# A nanobody against a Chitinophagaceae histidine kinase

The landmark of this site is a histidine on one of the target's helices, surrounded by aromatic, aliphatic and polar side chains from the nanobody. The target is a HAMP domain-containing histidine kinase from a Chitinophagaceae bacterium, possibly just one domain of it.

Target: MKNMIAEQQTTSRLFQLVEQLVRSSQPSLTKSHSCVVNDIPEDLLVHTDQEMLSTVISGMLGIAITNAKDSCIRISATMNSNMVNLDLRDYNRFNSYSSASGLRHMQTLVSRIGGTLALVSRRQGEKTIALSFPCRQDAA

Starting nanobody: QVQLVESGGGLVQPGRSLRLSCAASGYISINSPMAWYRQAPGKQRELVASIFTRRITLYADSVKGRFTISRDNGKNTVYLQMNSLKPEDTAVYYCNVPYEDYWGQGTQVTVSS

Predicted starting complex, target first:
Amino acid sequence: MKNMIAEQQTTSRLFQLVEQLVRSSQPSLTKSHSCVVNDIPEDLLVHTDQEMLSTVISGMLGIAITNAKDSCIRISATMNSNMVNLDLRDYNRFNSYSSASGLRHMQTLVSRIGGTLALVSRRQGEKTIALSFPCRQDAA
Amino acid sequence: QVQLVESGGGLVQPGRSLRLSCAASGYISINSPMAWYRQAPGKQRELVASIFTRRITLYADSVKGRFTISRDNGKNTVYLQMNSLKPEDTAVYYCNVPYEDYWGQGTQVTVSS
Repeated sequence: MKNMIAEQQTTSRLFQLVEQLVRSSQPSLTKSHSCVVNDIPEDLLVHTDQEMLSTVISGMLGIAITNAKDSCIRISATMNSNMVNLDLRDYNRFNSYSSASGLRHMQTLVSRIGGTLALVSRRQGEKTIALSFPCRQDAA
Repeated sequence: QVQLVESGGGLVQPGRSLRLSCAASGYISINSPMAWYRQAPGKQRELVASIFTRRITLYADSVKGRFTISRDNGKNTVYLQMNSLKPEDTAVYYCNVPYEDYWGQGTQVTVSS
């Protein structure tokens, strides 16, 4: 397995990275009458390949927004022992996530950052795209 | 609404090359990937290649090293360069925007002696 490190890894605030991606998704959000609430802690730092992470999160947003209608989509993240868990949750009972090909695309990409991606239903009516990936807890 | 139009298919001998093009009309997010799929008679449609960014691409194992996907940022166009073509590459090739589930009408590629 090739190691995707060193030359392309940077430290960034995950909150700010996600804010930029949400802003880029605004035309699609407007079309689906939906919004994104970014619940990521503003001080959460990630050290990783920013282009790869941005591409993964953009894909999660793309899948969620395409399947959304009149939705409030929430993004949250936690870090434990160099593992970041990022959830994208949609509570609208009328939405469905049906694109198997889109999910398969994303799973392949996520594996390149050593992560996993799953679509789960943790509570009735809630759909979650759950991302987990390794990342250093590097303050500076 | 987005419309995808494929071109560049045809009949070629084994070992030769073709270049497919897919032109998109309408809005596609700059962060949306574009992809090529193919479907041979009697088989399910399969992924051939995807491009997310200039640096980030995916390929089916059967085409790695022979096919190259690229994207023209100024023309909203994606390409598939297909080298060293084999009879098993014979299929209808479809352009696709995966997250939006947009598909073209397809272009036929036939590799035969």

Numbering is sequential along each chain, with no antibody scheme. The histidine is His105, and the binder meets it with Tyr37, Leu47, Ser50, Phe52 and Pro98. All structures and outcomes here are computed by comparing predicted interfaces, and none is measured.

## 1. S29F+Y99F

Binder Ser29, in CDR1, has no steady contact. Tyr99, in CDR3, packs against target Gly59, Ile63 and Met106, its backbone hydrogen-bonding to Thr66. Carrying S29F+Y99F, the predicted complex appears more stable, and this becomes the current lead.

Phe29 covers target Ser25, Ser28, Leu61, Gly62 and Thr66, while Phe99 keeps the tyrosine's contacts and adds Gly62 and Gly102. Glycines leave room for rings to lie against a helix, which may help both, but we cannot divide the credit.

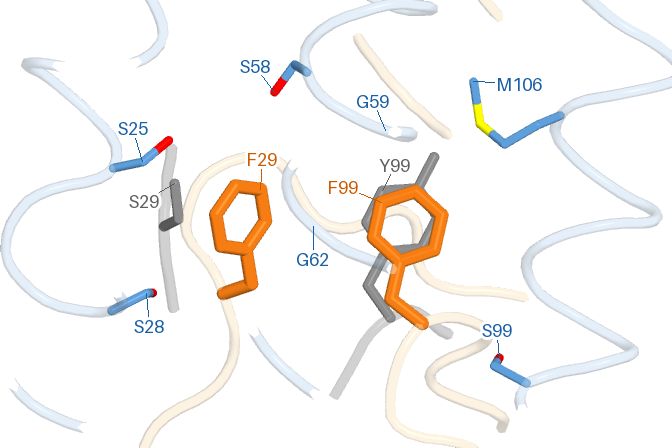
S29F+Y99F near target Ser25, Ser28, Gly59, Gly62 and Met106, with old side chains gray, new ones orange and target residues blue. Dashes in these pictures mark polar contacts in a single prediction; only those that persist from model to model count as bonds in the text.

## 2. F52L+R55Y

In CDR2, Phe52 rests on target Thr55, His105, Met106 and Leu109, and Arg55 forms salt bridges with Asp49 and Glu51. As a variant of the current lead, F52L+R55Y is a far weaker predicted binder. It has no reliable pose, so we cannot tell whether the lost ring or the lost charge matters more.

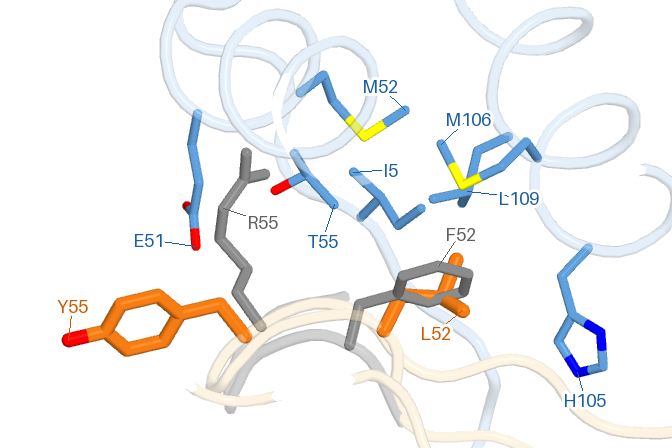
F52L+R55Y superimposed on the earlier pose, near target Glu51, Thr55, His105 and Leu109.

## 3. L58I

Binder Leu58, also in CDR2, leans on target Thr108. The model suggests that L58I leaves affinity higher than before, and the mutation is carried forward. Ile58 has the same partner, so the contacts do not explain the gain; branching nearer the backbone may steady the side chain.

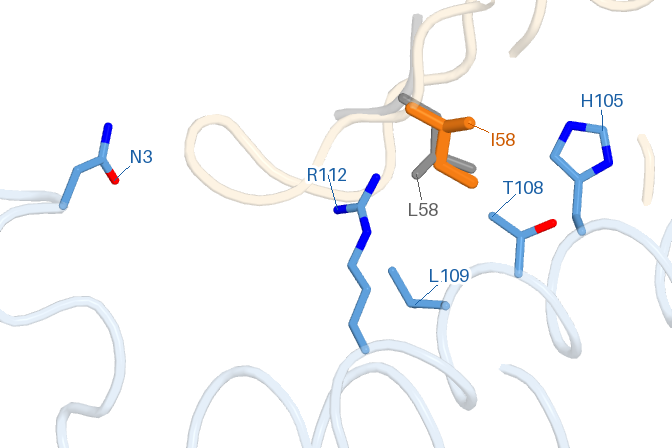
L58I beside target His105, Thr108, Leu109 and Arg112.

## 4. T53N

Thr53 in CDR2 hydrogen-bonds to target Glu51. The T53N variant is one to drop, with weaker predicted binding. Asn53 loses that bond and only grazes target Thr55, presumably because its amide cannot sit where the hydroxyl does.

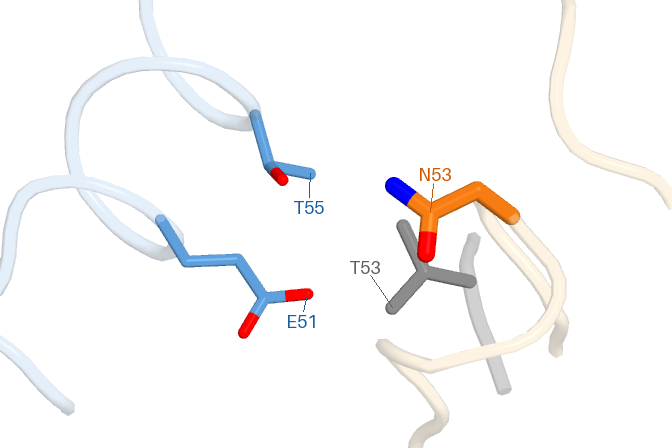
T53N with target Glu51 and Thr55.

## 5. N96H

Asn96 in CDR3 just brushes target Ser101. For N96H, the model returns essentially unaltered binding, and the current lead stays. His96 makes the same glancing contact, suggesting a peripheral position.

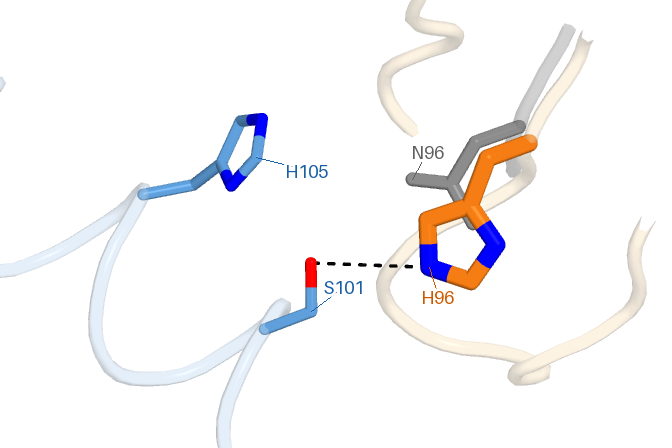
N96H near target Ser101 and His105.

## 6. F52L

Here F52L is examined alone, removing the ring that spans target Thr55, His105, Met106 and Leu109. Predicted binding is greatly diminished.

Leu52 holds His105 and Leu109 and picks up Thr108, but lets go of Thr55 and Met106. Contacts shift as far away as CDR1. Leucine seems unable to bridge these helices as the ring does.

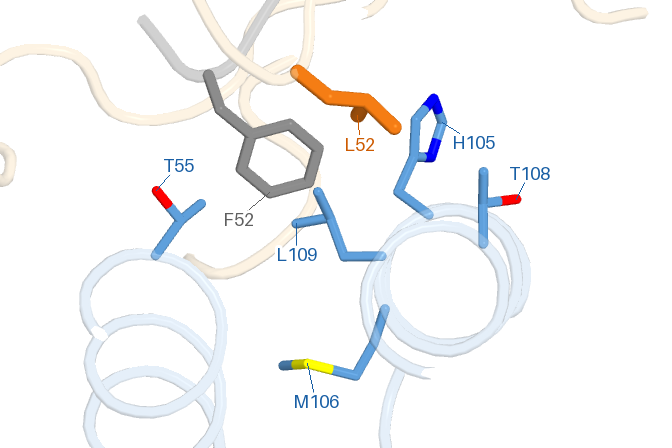
F52L among target Thr55, His105, Met106, Thr108 and Leu109.

## 7. F52T

Threonine now replaces the same ring beside target His105. Carrying F52T, the modelled complex appears far less stable than the current lead. No convincing pose emerges, consistent with a need for a broad nonpolar side chain here.

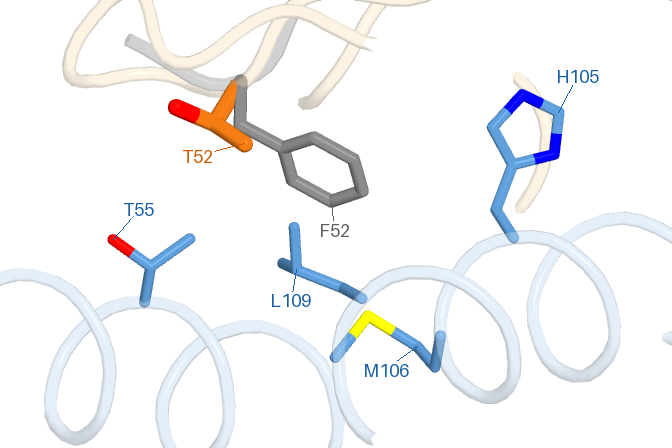
F52T overlaid on the earlier pose, with target Thr55, His105, Met106 and Leu109.

## 8. R55L

Binder Arg55 pairs with the carboxylates of target Asp49 and Glu51. Relative to the current lead, R55L is a weaker predicted binder. Leu55 still packs against Glu51 but forms no salt bridges, so the charge probably matters.

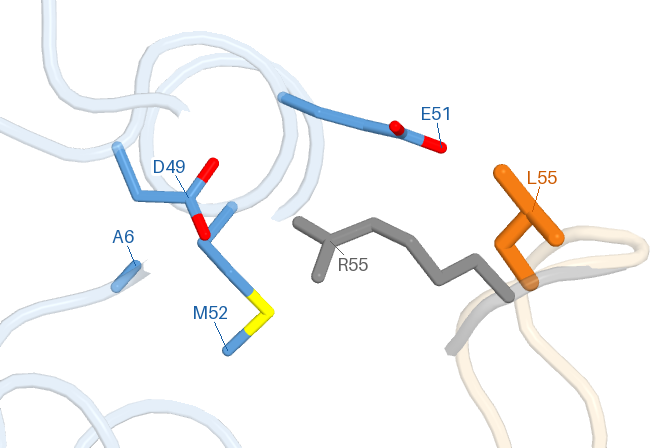
R55L near target Asp49, Glu51 and Met52.

## 9. F99W

Binder Phe99 lies over target Gly59, Gly62, Ile63, Gly102 and Met106. The model suggests that F99W leaves affinity about where it was, and it is not adopted.

Trp99 keeps these contacts and the backbone bond to Thr66, and also reaches His105. However, binder Phe52 loses Met106, and Pro98 loses its backbone bond to target Ser99. The gains and losses may cancel.

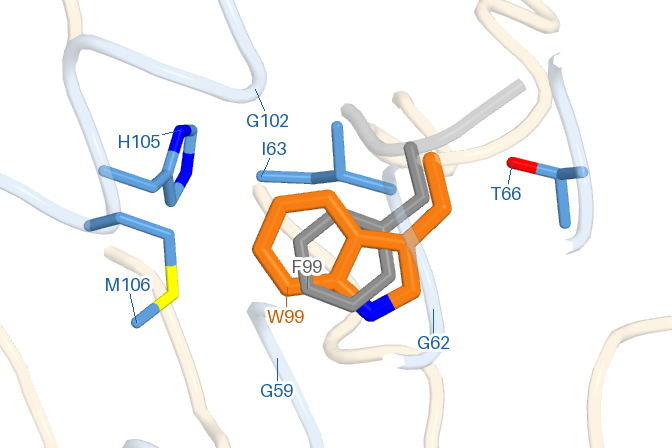
F99W against target Gly59, Gly62, Ile63, His105 and Met106.

## 10. R55L+P98S

Arg55 supplies the salt bridges, while Pro98 in CDR3 packs against target Ser101 and His105 and bonds through its backbone to Ser99. The R55L+P98S variant is dropped, as it is predicted to bind far worse.

The model cannot place it with confidence. R55L alone costs less, so losing proline's packing or rigidity probably adds to the damage, although P98S is never tested separately.

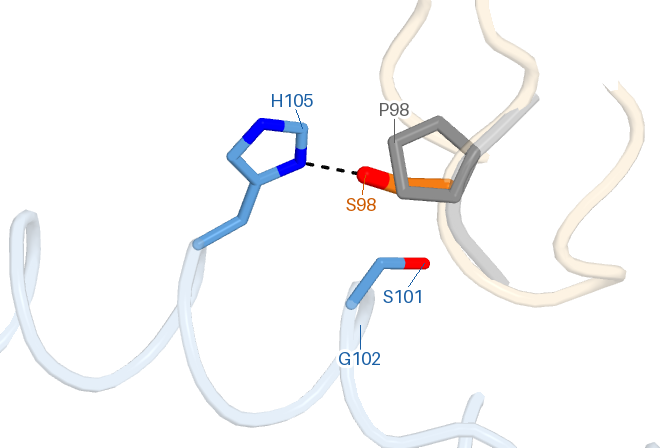
The P98S position beside target Ser101, Gly102 and His105.

## 11. F29H+P98E

Binder Phe29 covers target Ser25, Ser28, Gly62 and Thr66, and Pro98 sits against His105. For F29H+P98E, the model returns severely impaired binding.

His29 shifts to target Ser24 and hydrogen-bonds to its backbone. Glu98 bonds to His105, but binder Ser50 and Phe52 both lose that histidine. The new polar contacts seem a poor trade for packing, though neither mutation can be singled out.

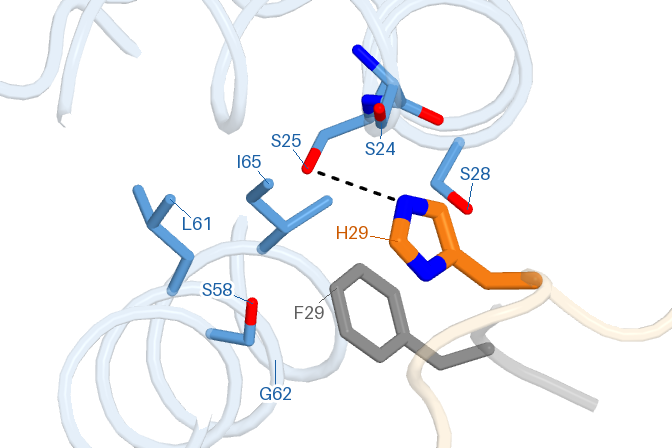
The F29H position with target Ser24, Ser25, Ser28 and Gly62.

## 12. N31F

Next is N31F, in CDR1, where the asparagine only skims target Ser58. Predicted binding is enhanced, making this the current lead.

Phe31 packs against target Leu21, Ser24 and Ser58, and nearby Phe29 now engages Leu61 and Ile65. The ring probably fills unused space and helps seat the loop.

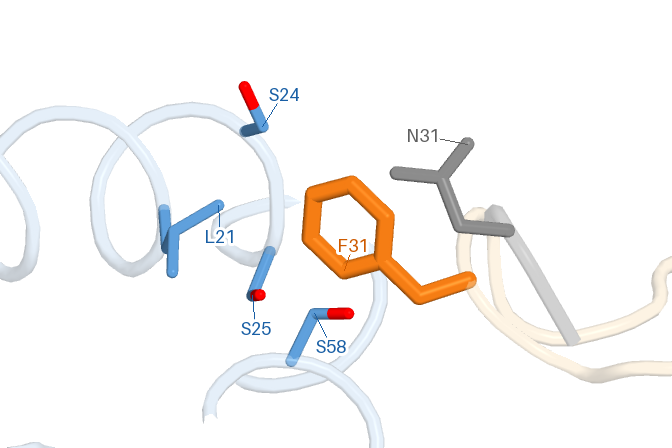
N31F among target Leu21, Ser24, Ser25 and Ser58.

## 13. I28T

Binder Ile28, in CDR1, makes no lasting contact with the target. Carrying I28T, the predicted complex appears far less stable.

Thr28 makes none either, though binder Phe29 loses Leu61 and Ile58 loses Leu109. These small changes hardly explain so large an effect; Ile28 may support the loop's shape.

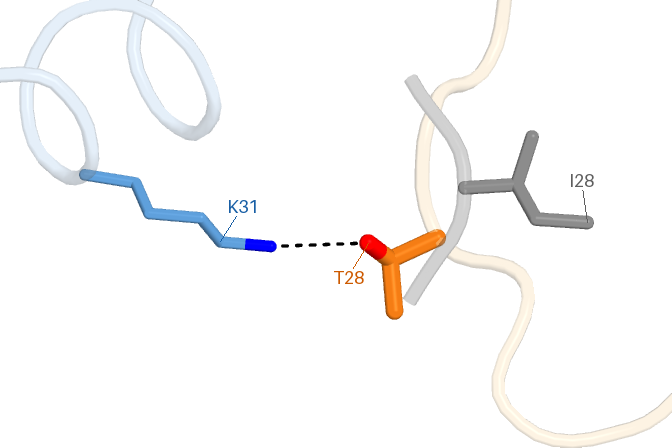
I28T near target Lys31.

## 14. F31Y

Binder Phe31 sits against target Leu21, Ser24 and Ser58. As a variant of the current lead, F31Y is expected to bind more weakly. Tyr31 keeps that packing and even adds a hydrogen bond to Ser24, so the contacts give no clear reason. Stripping water from the hydroxyl may cost more than the bond repays.

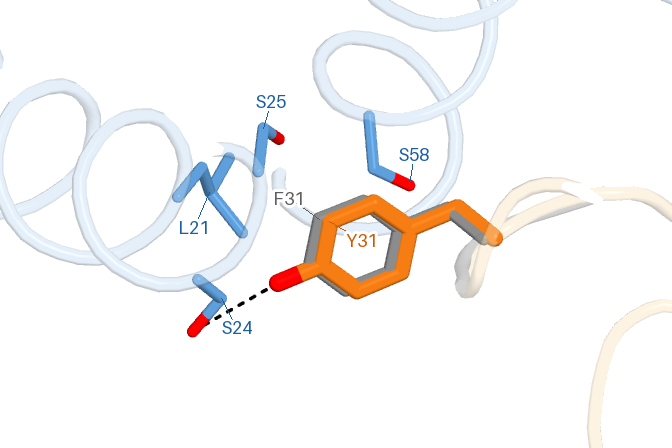
F31Y beside target Leu21, Ser24, Ser25 and Ser58.

## 15. F31L

Leucine now replaces that ring over target Leu21, Ser24 and Ser58. The model suggests that F31L leaves affinity lower than before. Leu31 reaches only Ser58, and binder Phe29 loses Leu61 and Ile65. Hydrophobicity without the ring's reach seems insufficient.

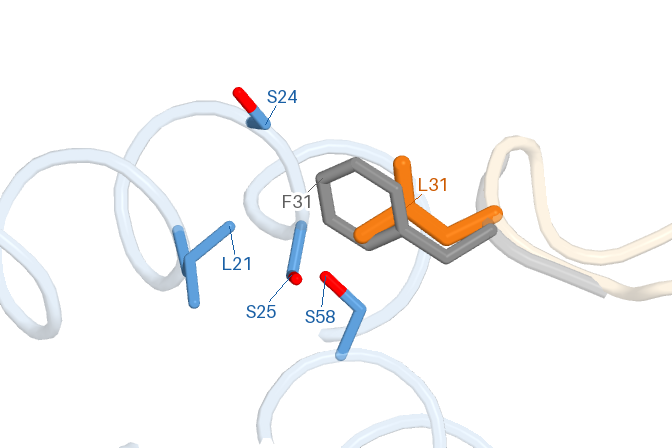
F31L with target Leu21, Ser24, Ser25 and Ser58.

## 16. F29L+R55D

Binder Phe29 spans target Ser25, Ser28, Leu61, Gly62, Ile65 and Thr66, while Arg55 touches Gln8 and pairs with Asp49 and Glu51. The F29L+R55D variant is set aside, with weaker predicted binding.

Leu29 retains only Thr66, although binder Phe31 takes over Leu61 and Gly62. Asp55 has no steady partner, plausibly repelled by the acidic patch, and binder Thr53 and Ile56 lose Glu51. Either mutation could be responsible.

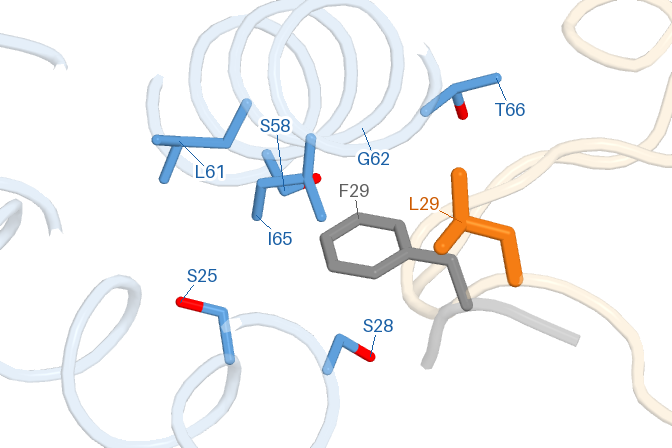
The F29L position near target Ser25, Ser28, Leu61, Gly62, Ile65 and Thr66.

## What this target wants

The best design carries S29F+N31F+L58I+Y99F. It is predicted to bind far better than the starting nanobody, with a confidently modelled interface.

Final nanobody: QVQLVESGGGLVQPGRSLRLSCAASGYIFIFSPMAWYRQAPGKQRELVASIFTRRITIYADSVKGRFTISRDNGKNTVYLQMNSLKPEDTAVYYCNVPFEDYWGQGTQVTVSS

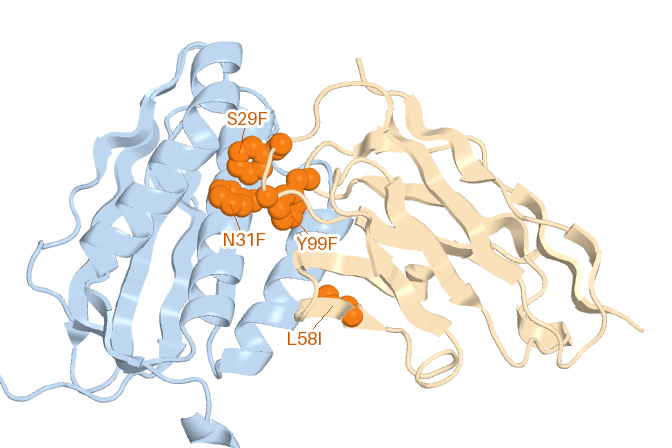
The final complex, with the target pale blue, the binder pale orange and the mutated side chains as orange spheres.

The predictions favor aromatic rings laid against the target's helices. Binder position 52 needs its phenylalanine beside target His105, and position 31 prefers phenylalanine to asparagine, tyrosine or leucine. Position 99 accepts phenylalanine or tryptophan over the glycines. Phe29 and Pro98 also look worth keeping, although they are only ever changed alongside other mutations.

At the acidic edge formed by target Asp49 and Glu51, the model favors a positive charge from binder Arg55 and a hydroxyl from Thr53. It prefers isoleucine to leucine at binder position 58, against target Thr108, and shows no preference between asparagine and histidine at 96.

The predictions argue against shrinking the rings, removing the arginine's charge or trading packing for a hydrogen bond. They also warn against treating a residue as expendable because it does not touch the target, as binder Ile28 shows.